Q: The target is an HPt domain-containing protein from Sphingobacterium: MNEEYTVIDPLTIQQNMMQNTELIRQFLELYLVQIPVDFAALTEAMGNGQQTEISSKAHHIKPTMEYIGASHLREQLQELETAAKNDADMATLQKLYAPLKKQFSSLLSEISRYLQNL

The starting binder is a nanobody, numbered sequentially along its chain: QVQLQESGGGLVQPGGSLRLSCAASGFTYPRTLYSWVRQAPGEGREWVSDITYRDGRTFYADSVKGRFTIARDNVKNTLYLLMDSLKSDDTAVYYCARTDIILGYHGLQLPFHWGQGTQVTVSS

This is the structural model for those sequences.
């Protein structure tokens, strides 16, 4: 039943955008362009070991996750942001980052599939 | 800042017609979406209609399709909602709204800009 959308929540998207299909379409098209850029920036910050940048990049992504109902990803981004703000070592930050990284392609795939079915 | 001011609301009998206007100010981006949204007493906001700035494509909620027409005068920077065959269920405050959809922007507030609203009352 929920197997088609396990990362995003179509009900949340519809509610947040008042069932306005054209608004949904334009924002999701924007997200498909911007989310990869934002995640690439987070990945770069992780690779550079820069706690301040990791926190900043994780913080930047959270509102998008909230609007599309990706609640689990938002929580994981919050955990990473908080740990980076508190100067957690990179081993800890990598453990928090790994589940985000694993879900990224599923996130984009689900957004694209939802957009195609509008 | 973008400013939106609605006018043209009022009391009308069922089956009647009304034209709402929305004066808009400021520069308009190519992906800007203009909308009418309404809110009946005790209910959440309900999207009614959109028109795209760039190419004038129009979209309507099922509840108003065939009865309402959205239009925009780009020279006067004015958005219109022509409402025909009004029903008591159309009673609401009607808001003009504008969403600027800009590549690379994530500050999502929907709609991004609101007018003050104009009351439409459909009563026998």
């Amino acid at each position: 039943m929920n197997e088609e959308y396990t990362v995003i929540d179509p009900l949340t998207i519809q509610q947040n955008m008042m069932q306005n299909t054209e608004l949904i379409r334009q924002f999701l098209e924007l997200y498909l362009v911007q989310i990869p850029v934002d995640f690439a920036a987070l990945t770069e910050a992780m690779g550079n070991g820069q706690q301040t940048e990791i926190s900043s990049k994780a913080h930047h992504i959270k509102p998008t996750m909230e609007y599309i109902g990706a609640s689990h990803l938002r929580e994981q981004l919050q955990e990473l942001e908080t740990a980076a703000k508190n100067d957690a070592d990179m081993a800890t930050l990598q453990k928090l980052y790994a589940p985000l990284k694993k879900q990224f392609s599923s996130l984009l795939s689900e957004i694209s599939r939802y957009l195609q079915n509008l | 800042q973008v400013q939106l001011q609605e006018s043209g609301g009022g009391l009308v009998q069922p089956g009647g017609s009304l034209r709402l206007s929305c004066a808009a100010s400021g520069f308009t981006y190519p992906r800007t979406l203009y909308s009418w949204v309404r809110q009946a007493p005790g209910e959440g906001r309900e999207w009614v209609s959109d028109i795209t700035y760039r190419d004038g494509r129009t979209f309507y909620a099922d509840s108003v399709k065939g009865r309402f027409t959205i239009a925009r005068d780009n020279v006067k920077n004015t958005l219109y909602l022509l409402m025909d065959s009004l029903k008591s269920d159309d009673t609401a405050v009607y808001y003009c709204a504008r969403t600027d959809i800009i590549l690379g922007y994530h500050g999502l507030q929907l709609p991004f800009h609101w007018g003050q609203g104009t009351q439409v009352t459909v009563s026998s």

A: All structures and binding outcomes here are computational estimates, and none has been measured.

Q: Binder Y105, in CDR3, only grazes target L30. Is the Y105S mutant predicted to bind more weakly than the starting design, or more strongly?

A: Much more strongly, by prediction, so it becomes the running best. S105 makes a backbone hydrogen bond to target H60. Contacts also shift elsewhere: binder W47 gains a hydrogen bond to the backbone of target M18, while binder H106 loses one to target D38. Removing a bulky, little-used ring may let the loop settle differently.

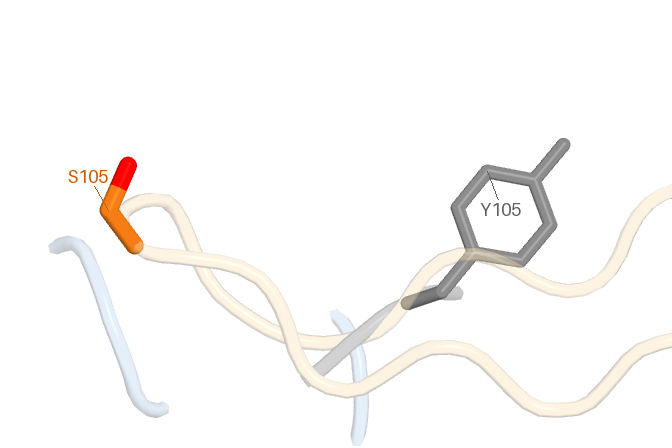
Y105S, with the old binder laid onto the new pose, the old side chain gray and the new orange; target residues, otherwise blue, are too distant to draw. These views use one predicted model apiece and draw its polar contacts as dashes; the text goes by what most predictions agree on, which may be fewer bonds.

Q: Binder R31, in CDR1, contacts target L30, and F112, in CDR3, rests against target M17, M18 and L23. What is the impact of R31L with F112W?

A: Predicted binding strength falls sharply, and the mutant cannot be placed reliably on the target. Tryptophan may be too large for that hydrophobic patch, though either mutation could be responsible.

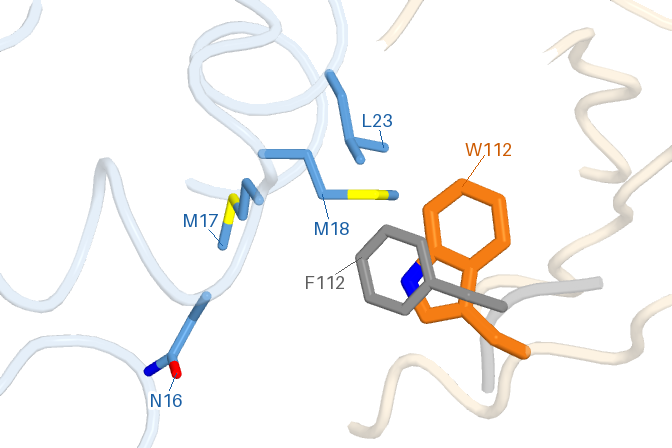
F112W with target N16, M17, M18 and L23.

Q: In CDR3, G107 makes a backbone hydrogen bond to target H60. Is the interaction likely to be reinforced by G107Q together with F112M at the methionine patch?

A: No, likely undermined. Q107 has no steady target contact, and M112 only brushes target M18 and L23. The loop may need glycine's flexibility, and the patch may prefer a flat ring, but these effects are not separated.

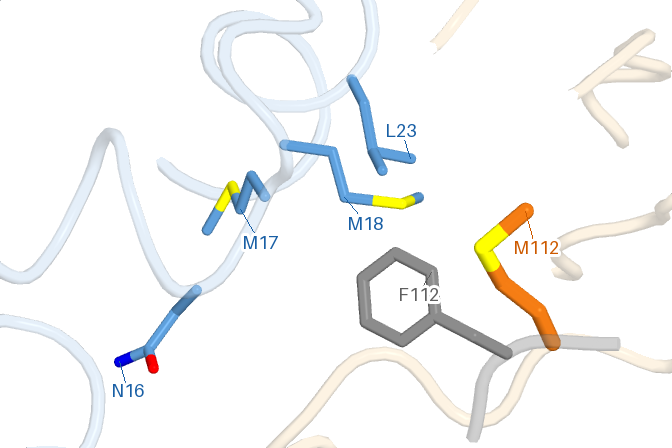
F112M with target N16, M17, M18 and L23.

Q: L33, in CDR1, touches target L23, and F59, in CDR2, lies against target E22. Would ordering L33I with F59K give me a better binder?

A: No, a worse one is predicted. I33 keeps target L23 and adds Q26, but K59 sits near target R25. Repulsion between those positive charges is a plausible cause, although L33I may contribute.

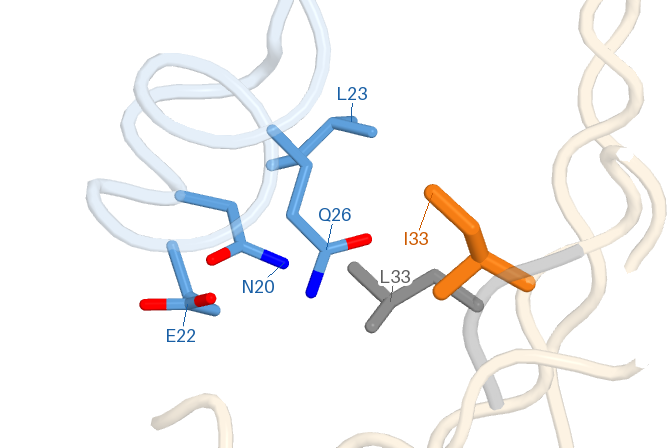
L33I with target N20, E22, L23 and Q26.

Q: G104, in CDR3, has only glancing contact with target H60. Is G104T expected to bind more weakly than the running best, or more strongly?

A: More weakly, most likely. T104 still hardly reaches H60. Binder R57 gains a salt bridge to target E22, but the losses include binder W47's hydrogen bond and binder L108's contact with target Y67. A branched residue may distort the loop.

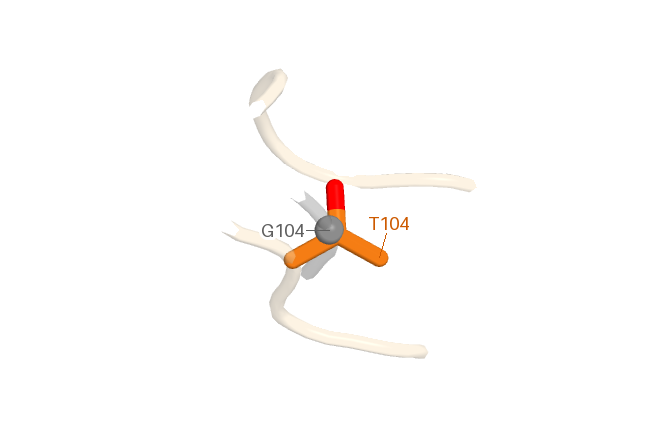
G104T, with no target residue near enough to draw.

Q: L108, in CDR3, nestles among target F27, Y31 and Y67. How does L108H affect computed binding strength?

A: It is predicted to decrease. H108 leaves those aromatic rings and contacts target P63 instead. The more polar histidine probably suits this hydrophobic pocket poorly.

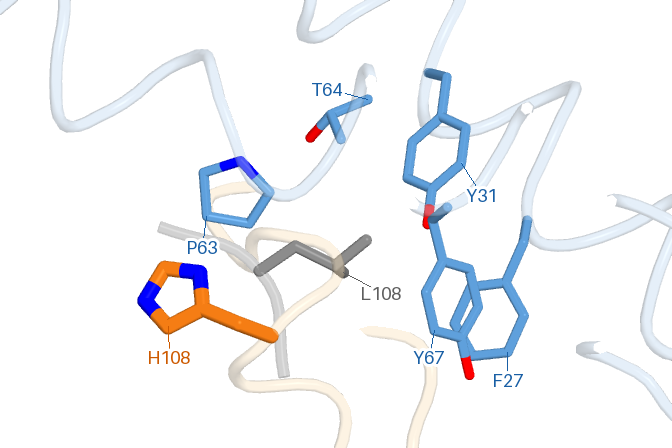
L108H with target F27, Y31, P63, T64 and Y67.

Q: Binder R31 leans on target L30, while T52, in CDR2, skims target Q26. Are R31H and T52R likely to reinforce the interaction?

A: Yes, it is likely reinforced, and both mutations enter the running best. H31 keeps the L30 contact and adds a backbone hydrogen bond to target Q26, while R52 still only skims Q26. Binder I101 also reaches target L30, though binder L103 loses target Y31. The new bond may help, but neither mutation can be credited alone.

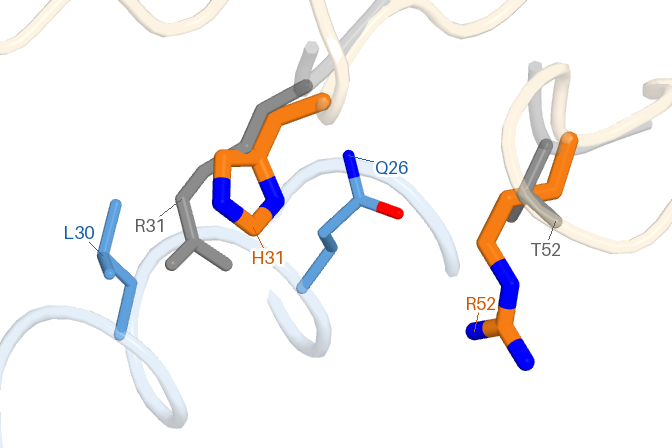
R31H and T52R with target Q26 and L30.

Q: Binder F59 meets target E22, and I101, in CDR3, lies along target L23, Q26, F27 and L30. Would F59W with I101M give me a better binder than I have now?

A: No, a far worse one is expected, with no dependable bound arrangement. The larger ring or the longer, more flexible methionine may fit poorly against this target helix.

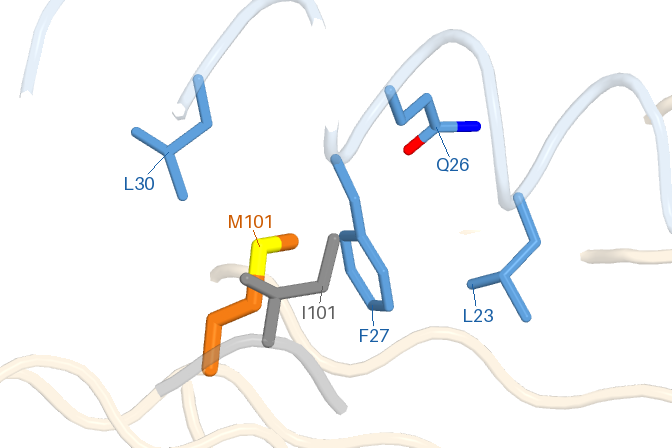
I101M with target L23, Q26, F27 and L30.

Q: In CDR3, H106 lightly brushes target H59, H60 and P63, and G107 has its backbone bond to H60. Is H106Y with G107S predicted to bind more weakly or more strongly?

A: Much more weakly, most likely. No trustworthy complex emerges, so there are no contacts to read. Losing glycine may again strain the loop, though the larger tyrosine could also interfere.

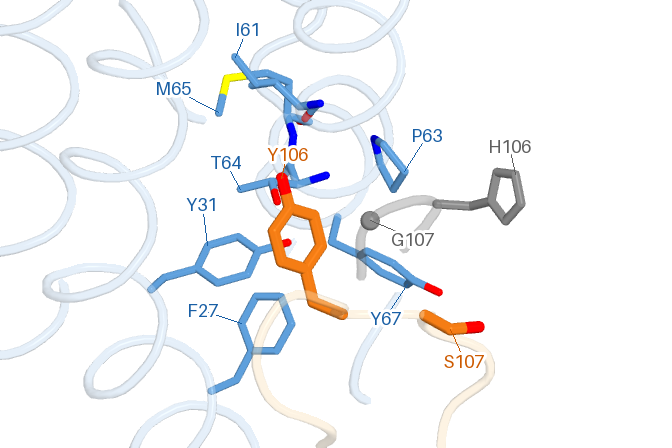
H106Y and G107S, laid onto the earlier design's pose, with target F27, Y31, I61, P63, T64, M65 and Y67.

Q: With binder G107 bonded to target H60, and binder F112 covering target M17, M18 and L23, what is the impact of G107L plus F112Y?

A: Computed binding strength drops steeply, and the binder's position becomes uncertain. Leucine may restrict the loop, or tyrosine may push a hydroxyl into a nonpolar patch. Every replacement at either position fares poorly, but always alongside another mutation.

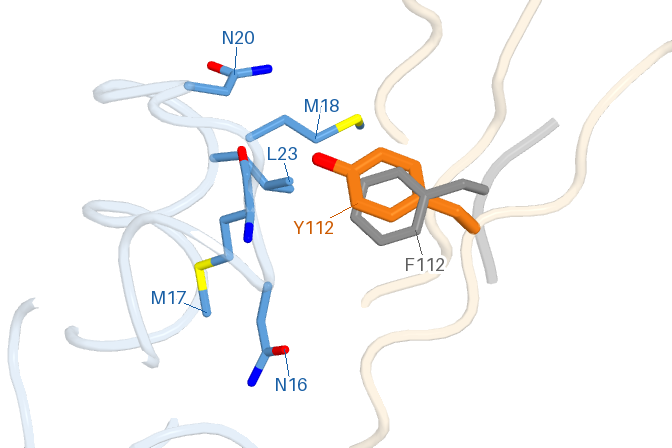
F112Y with target N16, M17, M18, N20 and L23.

Q: In the running best, S105 now only grazes target H60. L110, also in CDR3, contacts target M17, F27 and Y67, with a backbone hydrogen bond to Y67. Are S105F and L110F likely to reinforce the interaction?

A: No, it is likely undermined severely, with no convincing binding mode. F105 restores a ring where removing one helps the prediction, and F110 may crowd its site. Either could explain the result.

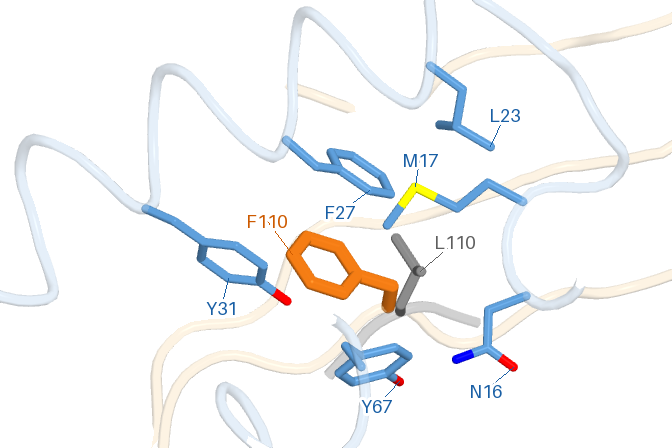
L110F with target N16, M17, L23, F27, Y31 and Y67.

Q: Binder L108 still sits against target F27, Y31 and Y67. Would ordering L108V give me a better binder?

A: Yes, a far better one by prediction, and it becomes the running best. V108 keeps those aromatic contacts and adds target P63 and T64. Binder L33 and D50 gain contact with target E22, and binder H106 with target H59, while binder I101 loses target L30. Valine stays hydrophobic but is shorter, which may let the loop sit closer.

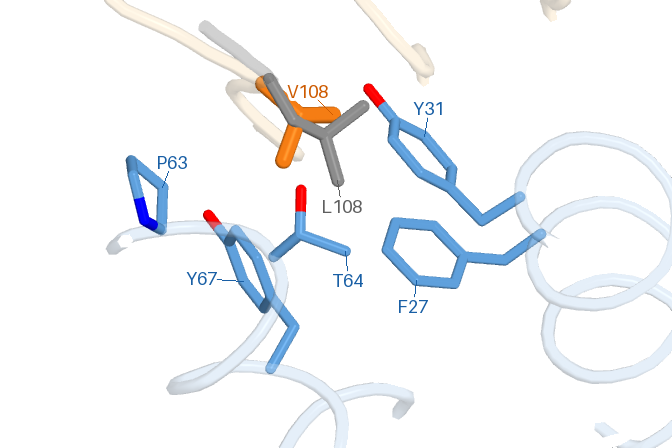
L108V with target F27, Y31, P63, T64 and Y67.

Q: Binder L33 now touches target E22 and L23, and binder F59 also touches E22. Is L33V with F59L expected to bind more weakly than the running best, or more strongly?

A: Much more weakly, most likely. Both new residues contact E22, but V33 lacks the L23 contact. New salt bridges, from binder R52 to target E29 and binder R57 to target E22, do not rescue the prediction. The smaller side chains may give up too much close packing.

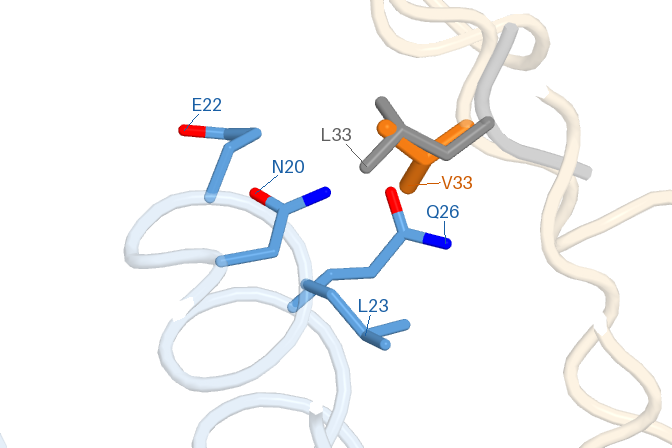
L33V with target N20, E22, L23 and Q26.

Q: Binder F59 rests on target E22, and binder I101 on target L23, Q26 and F27. What do F59M and I101V do to predicted binding strength?

A: It is expected to decrease greatly, and the mutant finds no reliable placement. Losing the ring at 59 or shortening the side chain at 101 may leave the target helix poorly covered.

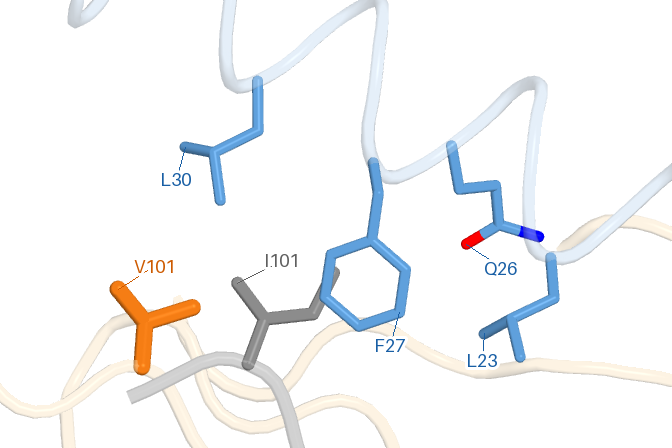
I101V with target L23, Q26, F27 and L30.

Q: T99, in CDR3, contacts target L23. Is T99F likely to reinforce the interaction?

A: No, it is likely undermined badly. F99 still touches L23, but binder W47 loses its hydrogen bond to target M18, and binder D50 and H106 lose their contacts with target E22 and H59, respectively. The large ring may wedge the surfaces apart.

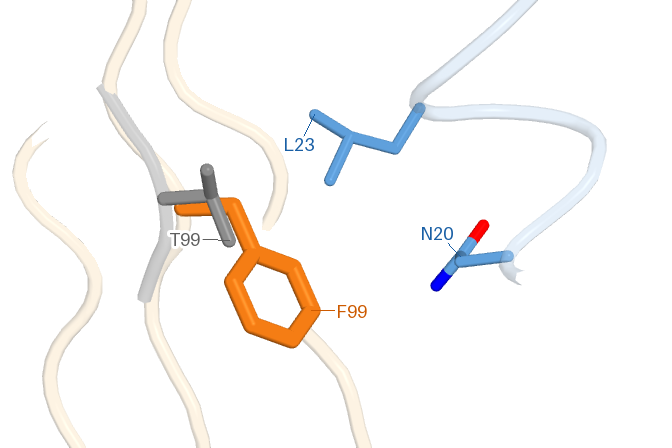
T99F with target N20 and L23.

Q: Binder H31 touches target L30 and has a backbone bond to target Q26. Binder V108 fits among target F27, Y31, P63, T64 and Y67. Would H31N with V108L give me a better binder?

A: No, a much worse one is predicted. N31 keeps the bond but loses L30, and L108 retains only F27 and T64. Undoing the favorable valine mutation probably explains some of the drop, and H31N may add to it.

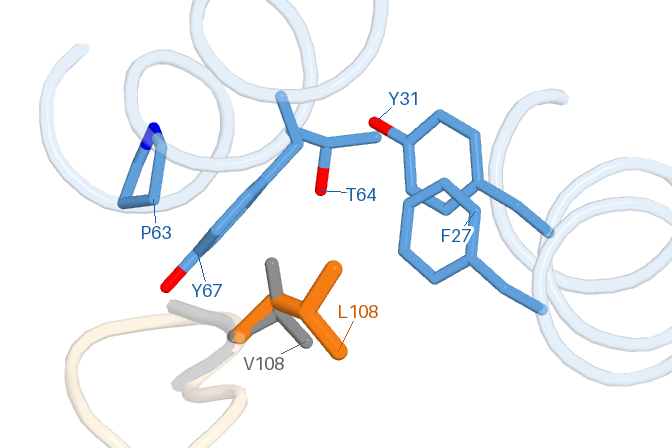
V108L with target F27, Y31, P63, T64 and Y67.

Q: S35, in CDR1, scarcely reaches target N20. Is S35H predicted to bind more weakly or more strongly?

A: Probably neither; the predictions are roughly equal, so the running best keeps serine. H35 also scarcely reaches N20, while binder I101 regains target L30. This position seems to contribute little with either side chain.

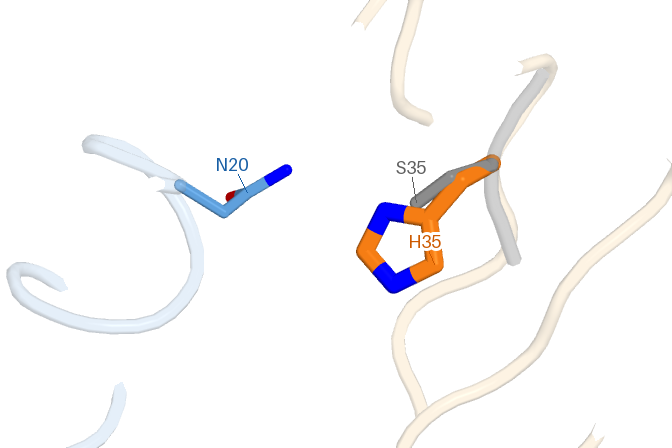
S35H with target N20.

Q: Which design is best overall?

A: The one carrying R31H, T52R, Y105S and L108V. It is predicted to bind far better than the start, with a confidently modelled interface.

Its sequence is: QVQLQESGGGLVQPGGSLRLSCAASGFTYPHTLYSWVRQAPGEGREWVSDIRYRDGRTFYADSVKGRFTIARDNVKNTLYLLMDSLKSDDTAVYYCARTDIILGSHGVQLPFHWGQGTQVTVSS

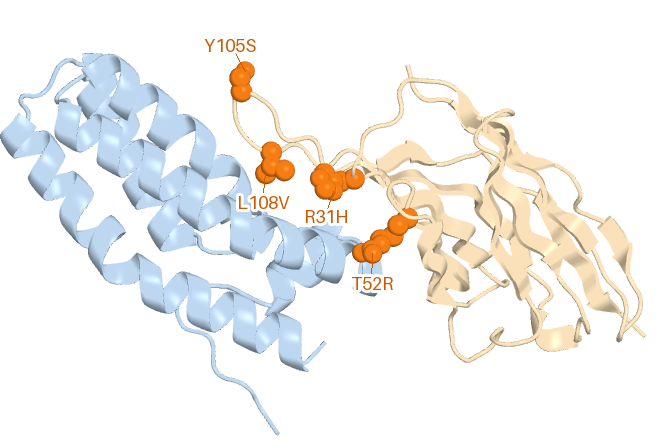
The final complex, with the target pale blue, the binder pale orange and the side chains that differ from the start as orange spheres.

Q: What does this target want from a binder?

A: The predictions favor closely fitted hydrophobic side chains in CDR3. These are a compact V108 among target F27, Y31, P63, T64 and Y67; L110 against target M17, L23, F27 and Y67; I101 along target L23, Q26 and F27; and the F112 ring over target M17, M18 and L23. They also favor small residues nearby: T99, G104, S105 and G107, the last two making backbone hydrogen bonds to target H60.

Outside that loop, the favored design sets H31 against target Q26 and L30, L33 against target E22 and L23, and the F59 ring against E22. Binder W47, D50 and W114 engage the target loop around M18 and N20, though no mutant probes them.

The predictions disfavor bulky rings at binder positions 99 and 105, threonine at 104 and histidine at 108. They also argue against replacing binder L33, F59, I101, G107, L110 or F112, or placing positive charge near target R25, although that evidence comes only from paired mutations. Side-chain fit and loop shape appear to matter more here than added bulk or extra salt bridges.